Client: How does an antibody grip a patch of loops that mixes greasy aromatic rings with acidic side chains and exposed backbone? My target is a PAAR repeat-containing protein from Burkholderiaceae.

Its sequence is: MGAHIYEGDRTTARGTVADGINGTGYNGRRMGYIGAPVICPACGTTGTIGRNGERFEQMWYGKVPALEDDLCLCACNPKPRLLASQHEWTAE

My starting Fv is: VH: QVQLQESGPGLVKPSETLSLTCTVSGFSMSGYDWHWVRQAPGKGLEWLGVILYKGMWRYNTPFTSRLTISVDTSKNQFSLKLSSVTAADTAVYYCARSENRYIDHWGQGTLVTVSS VL: EIVLTQSPDFQSVTPKEKVTITCRASQSVYNNLHWYQQKPDQSPKLLIKHASTLASGIPSRFSGSGSGTDFTLTINSLEAEDAATYYCQQGGLMSGTFGQGTKLEIK

Folding the sequences together gives this model.
Amino acid sequence: MGAHIYEGDRTTARGTVADGINGTGYNGRRMGYIGAPVICPACGTTGTIGRNGERFEQMWYGKVPALEDDLCLCACNPKPRLLASQHEWTAE
Amino acid sequence: QVQLQESGPGLVKPSETLSLTCTVSGFSMSGYDWHWVRQAPGKGLEWLGVILYKGMWRYNTPFTSRLTISVDTSKNQFSLKLSSVTAADTAVYYCARSENRYIDHWGQGTLVTVSS
Amino acid sequence: EIVLTQSPDFQSVTPKEKVTITCRASQSVYNNLHWYQQKPDQSPKLLIKHASTLASGIPSRFSGSGSGTDFTLTINSLEAEDAATYYCQQGGLMSGTFGQGTKLEIK
């Protein structure tokens, strides 16, 4: 299963996840979620986290957790993918 | 034998931050999860949140905006900060340890009173 | 959000009688339901883990049963020292919800 994404995690285009879920996190960084903003320096736009393919999803505090390889929906083509900073916490 | 001891100020003014530390002795924190639970006078137990020894944390929904739990494994300690307190936050605060989702050790508890 | 509802809130009981306390979860918690005893001015103590497994050092007169949403704690010959408040707790990954408690007093 894919690793969880956290605020501050990067993309393949050097983007940065800029928001997280208030109720849960890892090492002081909140858990990323589908729809969270991602600042992308490659295209100069702020994107949002989008799903990469079908998967089982659970709501955490009213949001769907982001996973590694989810997309940064910015102006880039192809869309950058999220890079997990850790692999101990994964989707079940 | 595992011992958990809460420490911190027993009196906190409204709007300020309640800050407590739990010191763990007799065991390494590795392999366990670390909880804060409180109990207002005459009331039931209220789970506040947990931090796993590797740094993952989760907070009870009413506290997500005010609560910070952190761990310092080098000192065998974990801590609680609860911001913007009111009289409703007056309670006995317990630190606790769990393995496999149930709490198997509790601290002695410390009363924190929120008052002007 | 999972809500745990205990019944009764309070019961005055005679020694040697059988006592039953229930806990109902608003959603299935499978077997992740645990029972604690708290005597006045003391920290809680684990009694039953995972619905039915007796914790170390707990007398065999205590037992637990149930799964999913309906759980029961039983004391099969009440002793005077069992006067306390009893809590169920759902120890799930997303929540550590406690029931509201059941206070037992000795007649």
């Amino acid at each position: 299963m894919g690793a969880h994404i956290y605020e501050g995690d990067r993309t393949t285009a050097r983007g940065t996840v800029a928001d997280g879920i208030n109720g849960t996190g890892y090492n002081g960084r909140r858990m990323g979620y589908i729809g969270a903003p991602v600042i992308c320096p490659a295209c100069g736009t702020t994107g949002t986290i989008g799903r990469n393919g079908e998967r089982f999803e659970q709501m955490w505090y009213g949001k769907v957790p982001a996973l590694e390889d989810d997309l940064c929906l910015c102006a880039c083509n192809p869309k950058p993918r999220l890079l997990a900073s850790q692999h101990e916490w994964t989707a079940e | 034998q595992v011992q958990l001891q809460e420490s911190g100020p027993g009196l906190v003014k409204p709007s300020e931050t309640l800050s407590l530390t739990c010191t763990v002795s007799g065991f390494s924190m590795s392999g366990y999860d670390w909880h804060w639970v409180r109990q207002a006078p005459g009331k039931g137990l209220e789970w506040l949140g947990v931090i796993l020894y590797k740094g993952m944390w989760r907070y009870n929904t009413p506290f997500t905006s005010r609560l910070t739990i952190s761990v310092d494994t080098s000192k065998n300690q974990f801590s609680l900060k609860l911001s913007s307190v009111t009289a409703a936050d007056t309670a006995v605060y317990y630190c606790a340890r769990s393995e496999n989702r149930y709490i198997d050790h509790w601290g002695q508890g410390t009363l924190v009173t929120v008052s002007s | 959000e999972i809500v745990l509802t205990q019944s009764p809130d309070f019961q005055s009981v005679t020694p040697k009688e059988k006592v039953t306390i229930t806990c109902r979860a608003s959603q299935s918690v499978y077997n992740n339901l645990h029972w604690y005893q708290q005597k006045p001015d003391q920290s809680p103590k684990l009694l039953i883990k995972h619905a039915s497994t007796l914790a170390s050092g707990i007398p065999s007169r205590f037992s637990g049963s149930g799964s999913g949403t309906d759980f029961t704690l039983t004391i099969n010959s009440l002793e005077a020292e069992d006067a306390a408040t009893y809590y169920c707790q759902q120890g799930g990954l997303m929540s550590g919800t406690f029931g509201q408690g059941t206070k037992l007093e000795i007649k």

Consultant: Rings generally need cover, while charges and backbone need polar partners. All structures and outcomes here come from comparing computed complexes, not from measurement. HC and LC mark the binder's heavy and light chains, each numbered sequentially, and each mutant is built on the best design so far, the reference.

Client: HC L52, in CDR-H2, rests against the target's W89. What does L52->V do?

Consultant: It comes out behind in the prediction. The mutant has no reliable modelled placement, so contacts cannot tell us why.

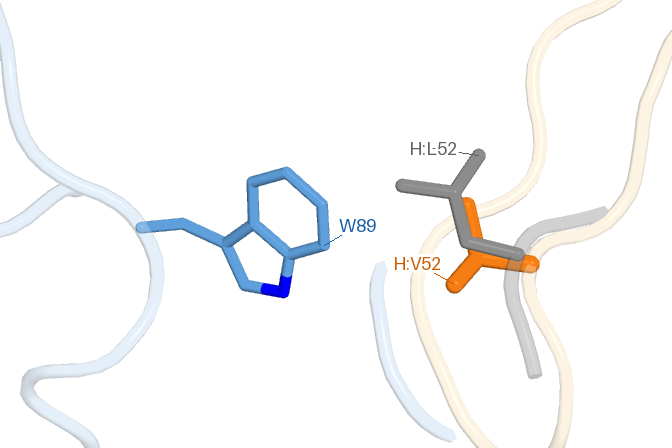
HC L52->V beside target W89, with the old side chain gray, the new one orange and the target's residues blue. Each close-up shows one of several predicted models, with close polar atoms joined by dashes; the text goes by what most predictions agree on, which may be fewer bonds.

Client: HC G55 shares a backbone hydrogen bond with target N27. What about G55->A?

Consultant: That ranks worse than the start, and how it sits on the target is uncertain. Glycine allows backbone angles that other residues resist, which this loop may need.

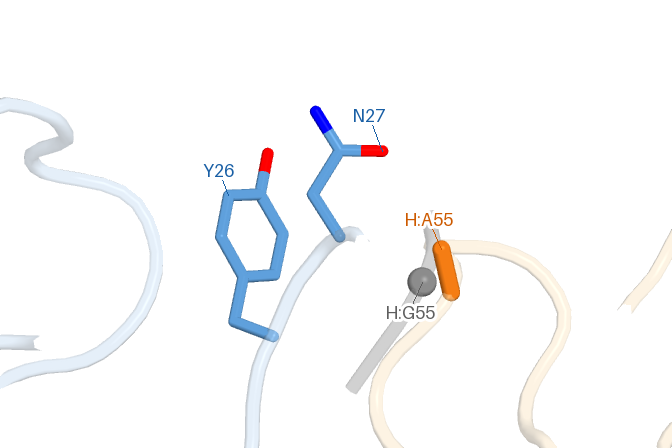
HC G55->A with target Y26 and N27.

Client: Back at HC L52, against target W89, what happens with L52->N?

Consultant: It ranks far better and becomes the reference. Asparagine still meets W89, but the binder shifts: HC D33 now lies against W89 and hydrogen-bonds to it, and HC W47 reaches target W60. Hydrogen bonds from HC G55, W57 and Y59 to target N27, T24 and Y61, respectively, are lost. A compact polar residue probably lets W89 settle beside D33.

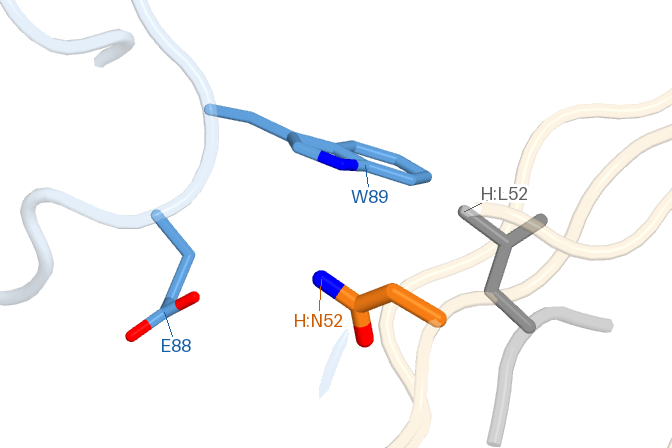
HC L52->N with target E88 and W89.

Client: HC W57 lies along target G23, T24 and G25, pairing backbones with G25. How does W57->N fare?

Consultant: It is expected to be a far weaker binder. Asparagine keeps the pairing and adds a hydrogen bond to G25's backbone, but leaves G23 and T24. HC Y59 picks up G23, and HC M56 meets target Y6. Apparently none of that replaces a broad ring laid over this glycine-rich stretch.

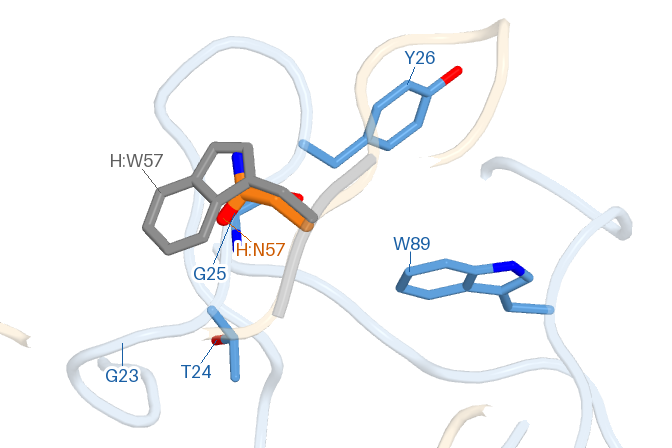
HC W57->N with target G23, T24, G25, Y26 and W89.

Client: HC R58 presses on target T24, W60 and W89. And R58->A?

Consultant: This mutant comes out ahead in the prediction and is the new reference. Alanine only grazes target G23, T24 and W89, so added contact doesn't explain it. Removing a long, charged side chain may relieve crowding near the tryptophans, or spare the cost of burying a charge.

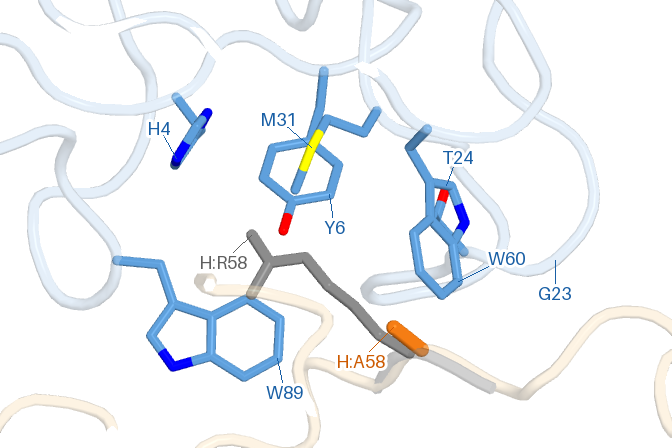
HC R58->A amid target residues including G23, T24, W60 and W89.

Client: LC N32, in CDR-L1, just brushes target E92. Does N32->S matter?

Consultant: It ranks about the same, so asparagine stays. Serine hydrogen-bonds to E92, while HC W47 loses target W60. The two changes may offset each other.

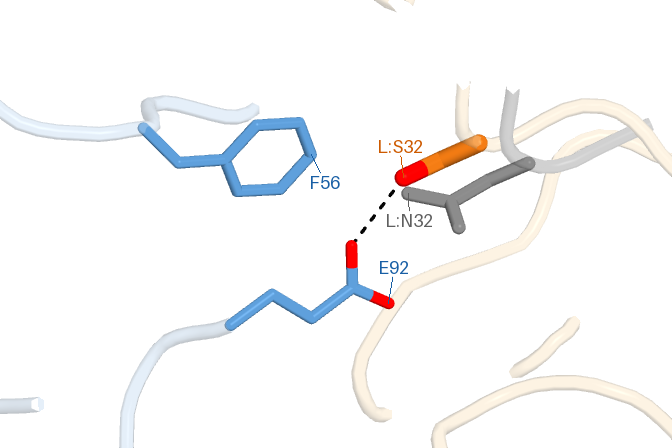
LC N32->S with target F56 and E92.

Client: HC D33, in CDR-H1, touches target W89 and hydrogen-bonds to it. What of D33->F?

Consultant: The prediction puts it behind. Phenylalanine contacts W89 without the hydrogen bond, and HC N52 loses its hold on that ring. Tryptophan has an NH group to satisfy, which likely makes an acceptor more useful here than another ring.

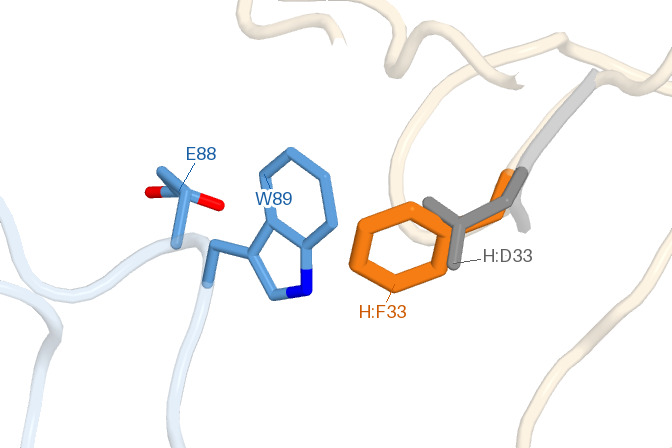
HC D33->F with target E88 and W89.

Client: LC Y30, in CDR-L1, leans on target F56. How about Y30->R?

Consultant: It is expected to be a stronger binder, and the mutation joins HC N52 and A58 in the reference. Arginine keeps the F56 contact and forms a salt bridge with target E92. It seems to suit both neighbours, offering a long stem to the ring and a positive tip to the acid.

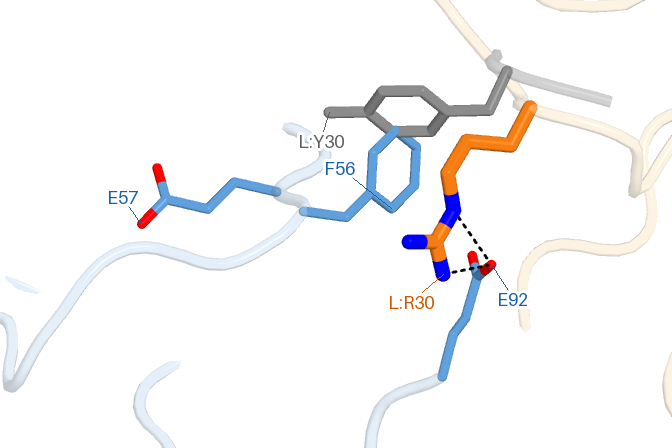
LC Y30->R with target F56, E57 and E92.

Client: HC G55 now only skims target G25 and Y26. What does G55->W give?

Consultant: A mutant that ranks worse. Tryptophan hardly engages those residues either. HC M56 gains target Y6, but HC R101 loses its salt bridge to target E92, and LC M94 leaves target P65. As with alanine, the loop may need glycine's flexibility.

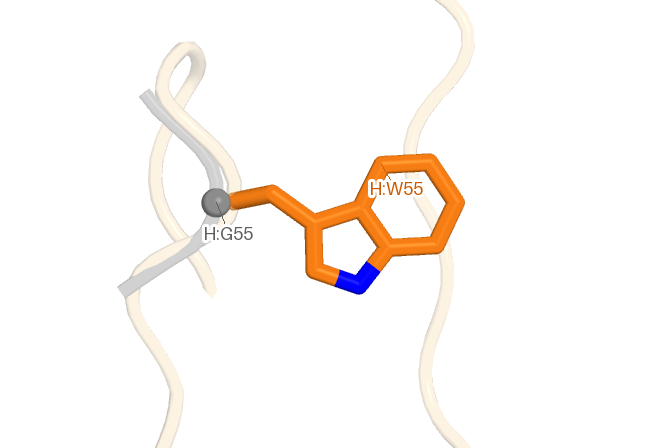
HC G55->W, with no target residue near enough to be drawn.

Client: LC L93, in CDR-L3, sits against target W89. What about L93->V?

Consultant: The two come out level, and leucine stays. Valine also reaches W89, so either aliphatic side chain appears sufficient.

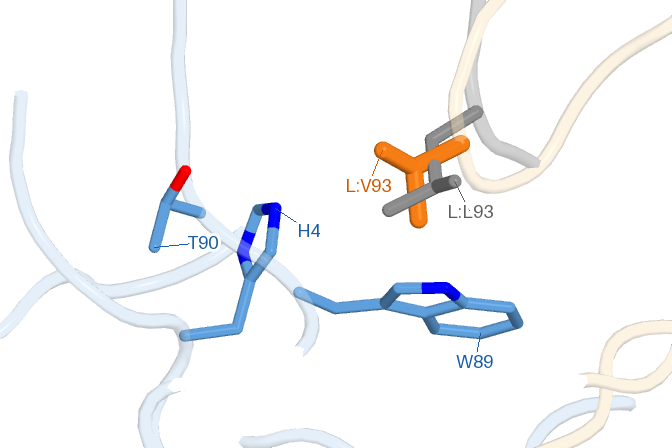
LC L93->V with target H4, W89 and T90.

Client: HC N52 contacts target W89. How does N52->W compare?

Consultant: It comes out far behind in the prediction. The new ring touches target E88 and W89, but HC D33 no longer nestles against W89, and HC Y53 loses both its contact and its hydrogen bond with E88. The bulk probably pushes these neighbours off their partners.

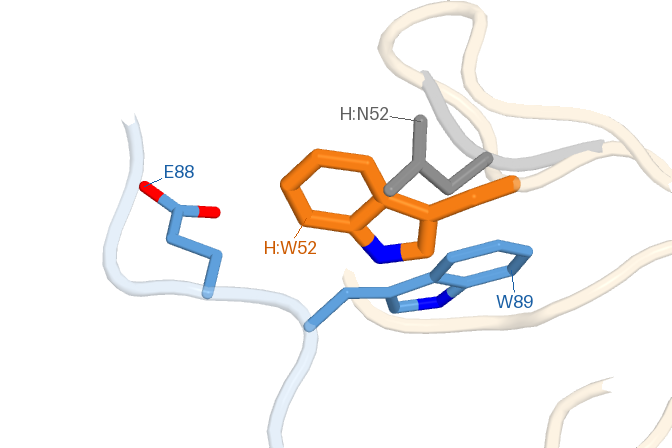
HC N52->W with target E88 and W89.

Client: LC S95, in CDR-L3, touches target W60. And S95->G?

Consultant: The ranking hardly moves, so the reference stands. Glycine makes only faint contact with W60 and LC M94 loses target P65, while LC S28 gains a backbone hydrogen bond to target Q58. The serine side chain seems to contribute little.

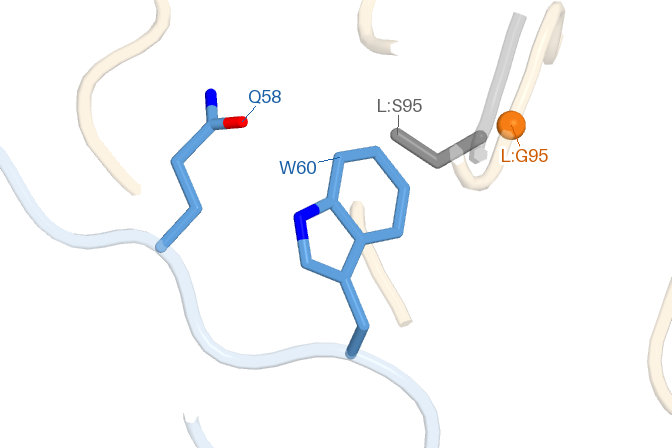
LC S95->G with target Q58 and W60.

Client: Next door, LC M94 lies against target M31, W60 and P65. What does M94->K do?

Consultant: It ranks on a par with the reference and isn't kept. Lysine moves to target W89, while LC L93 leaves W89 for W60 and P65. The LC S28 bond to target Q58 appears, and HC R101's salt bridge goes. The loop seems to compensate by trading partners.

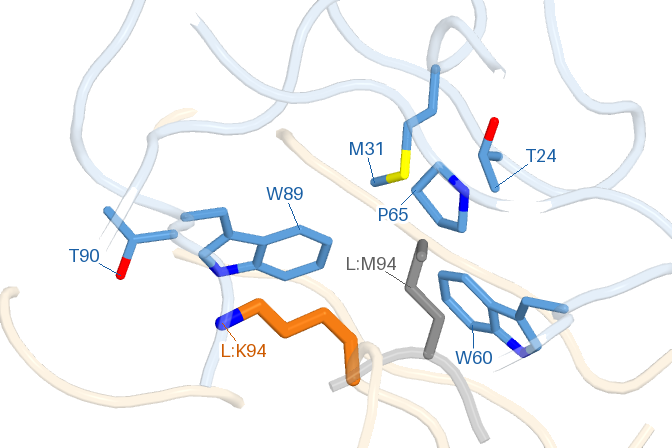
LC M94->K with target residues including M31, W60, P65 and W89.

Client: Returning to LC S95, against target W60, what about S95->F?

Consultant: Predicted binding is about the same, and serine stays. Phenylalanine takes over target W89 from LC L93, which meets target A91. LC S28 and L93 make backbone hydrogen bonds to target Q58, and HC R101's salt bridge is lost. Gains and losses plausibly balance.

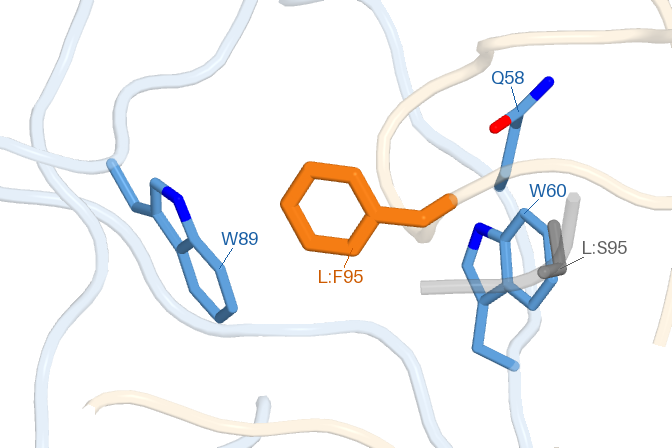
LC S95->F with target Q58, W60 and W89.

Client: And at HC N52, next to target W89, how does N52->F fare?

Consultant: It ranks far worse. Phenylalanine touches target E88 and W89, but HC D33 loses its close fit with W89, as do HC Y53 and M56 with E88, though M56 gains target Y6. Both aromatics probably crowd this spot. Since leucine and the smaller valine also trail asparagine, polarity or shape seems to matter alongside size.

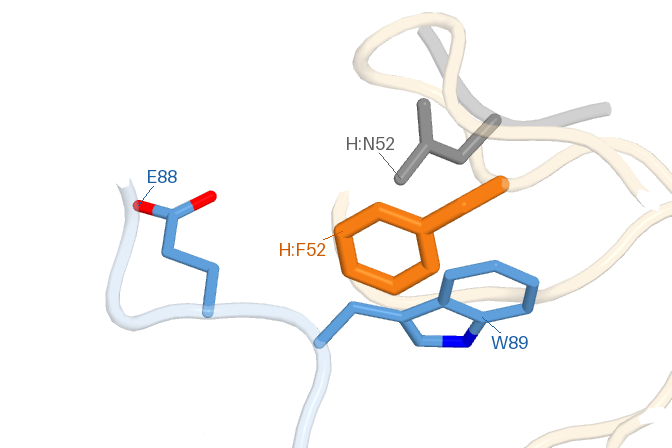
HC N52->F with target E88 and W89.

Client: HC Y59, in CDR-H2, makes backbone hydrogen bonds with target G23 and Y61. What happens with Y59->L?

Consultant: It comes out even, so tyrosine remains. Leucine keeps both bonds, which suggests that this position works mainly through its backbone.

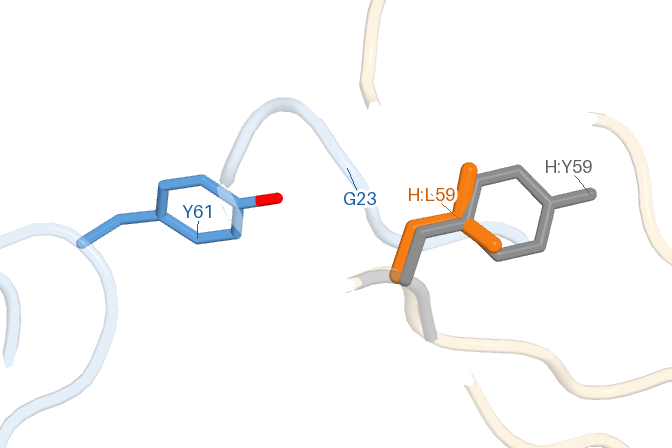
HC Y59->L with target G23 and Y61.

Client: Which design is best overall?

Consultant: The one carrying HC L52->N, HC R58->A and LC Y30->R. It ranks far better than the start, and its interface is predicted with confidence.

Its sequence is: VH: QVQLQESGPGLVKPSETLSLTCTVSGFSMSGYDWHWVRQAPGKGLEWLGVINYKGMWAYNTPFTSRLTISVDTSKNQFSLKLSSVTAADTAVYYCARSENRYIDHWGQGTLVTVSS VL: EIVLTQSPDFQSVTPKEKVTITCRASQSVRNNLHWYQQKPDQSPKLLIKHASTLASGIPSRFSGSGSGTDFTLTINSLEAEDAATYYCQQGGLMSGTFGQGTKLEIK

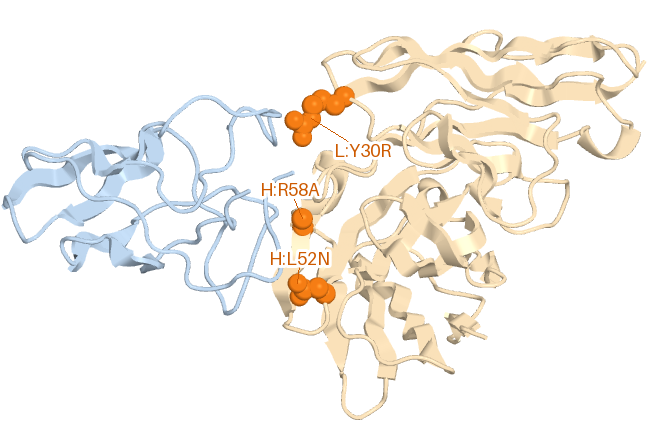
The whole final complex, with the target pale blue, the binder pale orange and the side chains that differ from the start as orange spheres.

Client: So what does this target want from a binder?

Consultant: The predictions favor compact, polar neighbours for target W89: asparagine at HC 52 and a hydrogen-bonding aspartate at HC 33. They prefer alanine to arginine at HC 58, which rests on target W60 in the final model. They also favor a broad tryptophan at HC 57 over target G23 to G25, and glycine at HC 55.

The target's acids are met by positive charges. Arginine at LC 30 serves both E92 and F56, while HC K54 pairs with E88 and HC R101 with E92, though no mutation tests those two directly. LC 32, LC 93 to 95 and HC 59 tolerate the substitutions tried.

The predictions argue against hydrophobic residues at HC 52, especially aromatics, and against phenylalanine at HC 33, a side chain at HC 55, or trading the ring at HC 57 for a small polar group. Even on this aromatic surface, they favor leaving the target's tryptophans room over crowding them with more rings.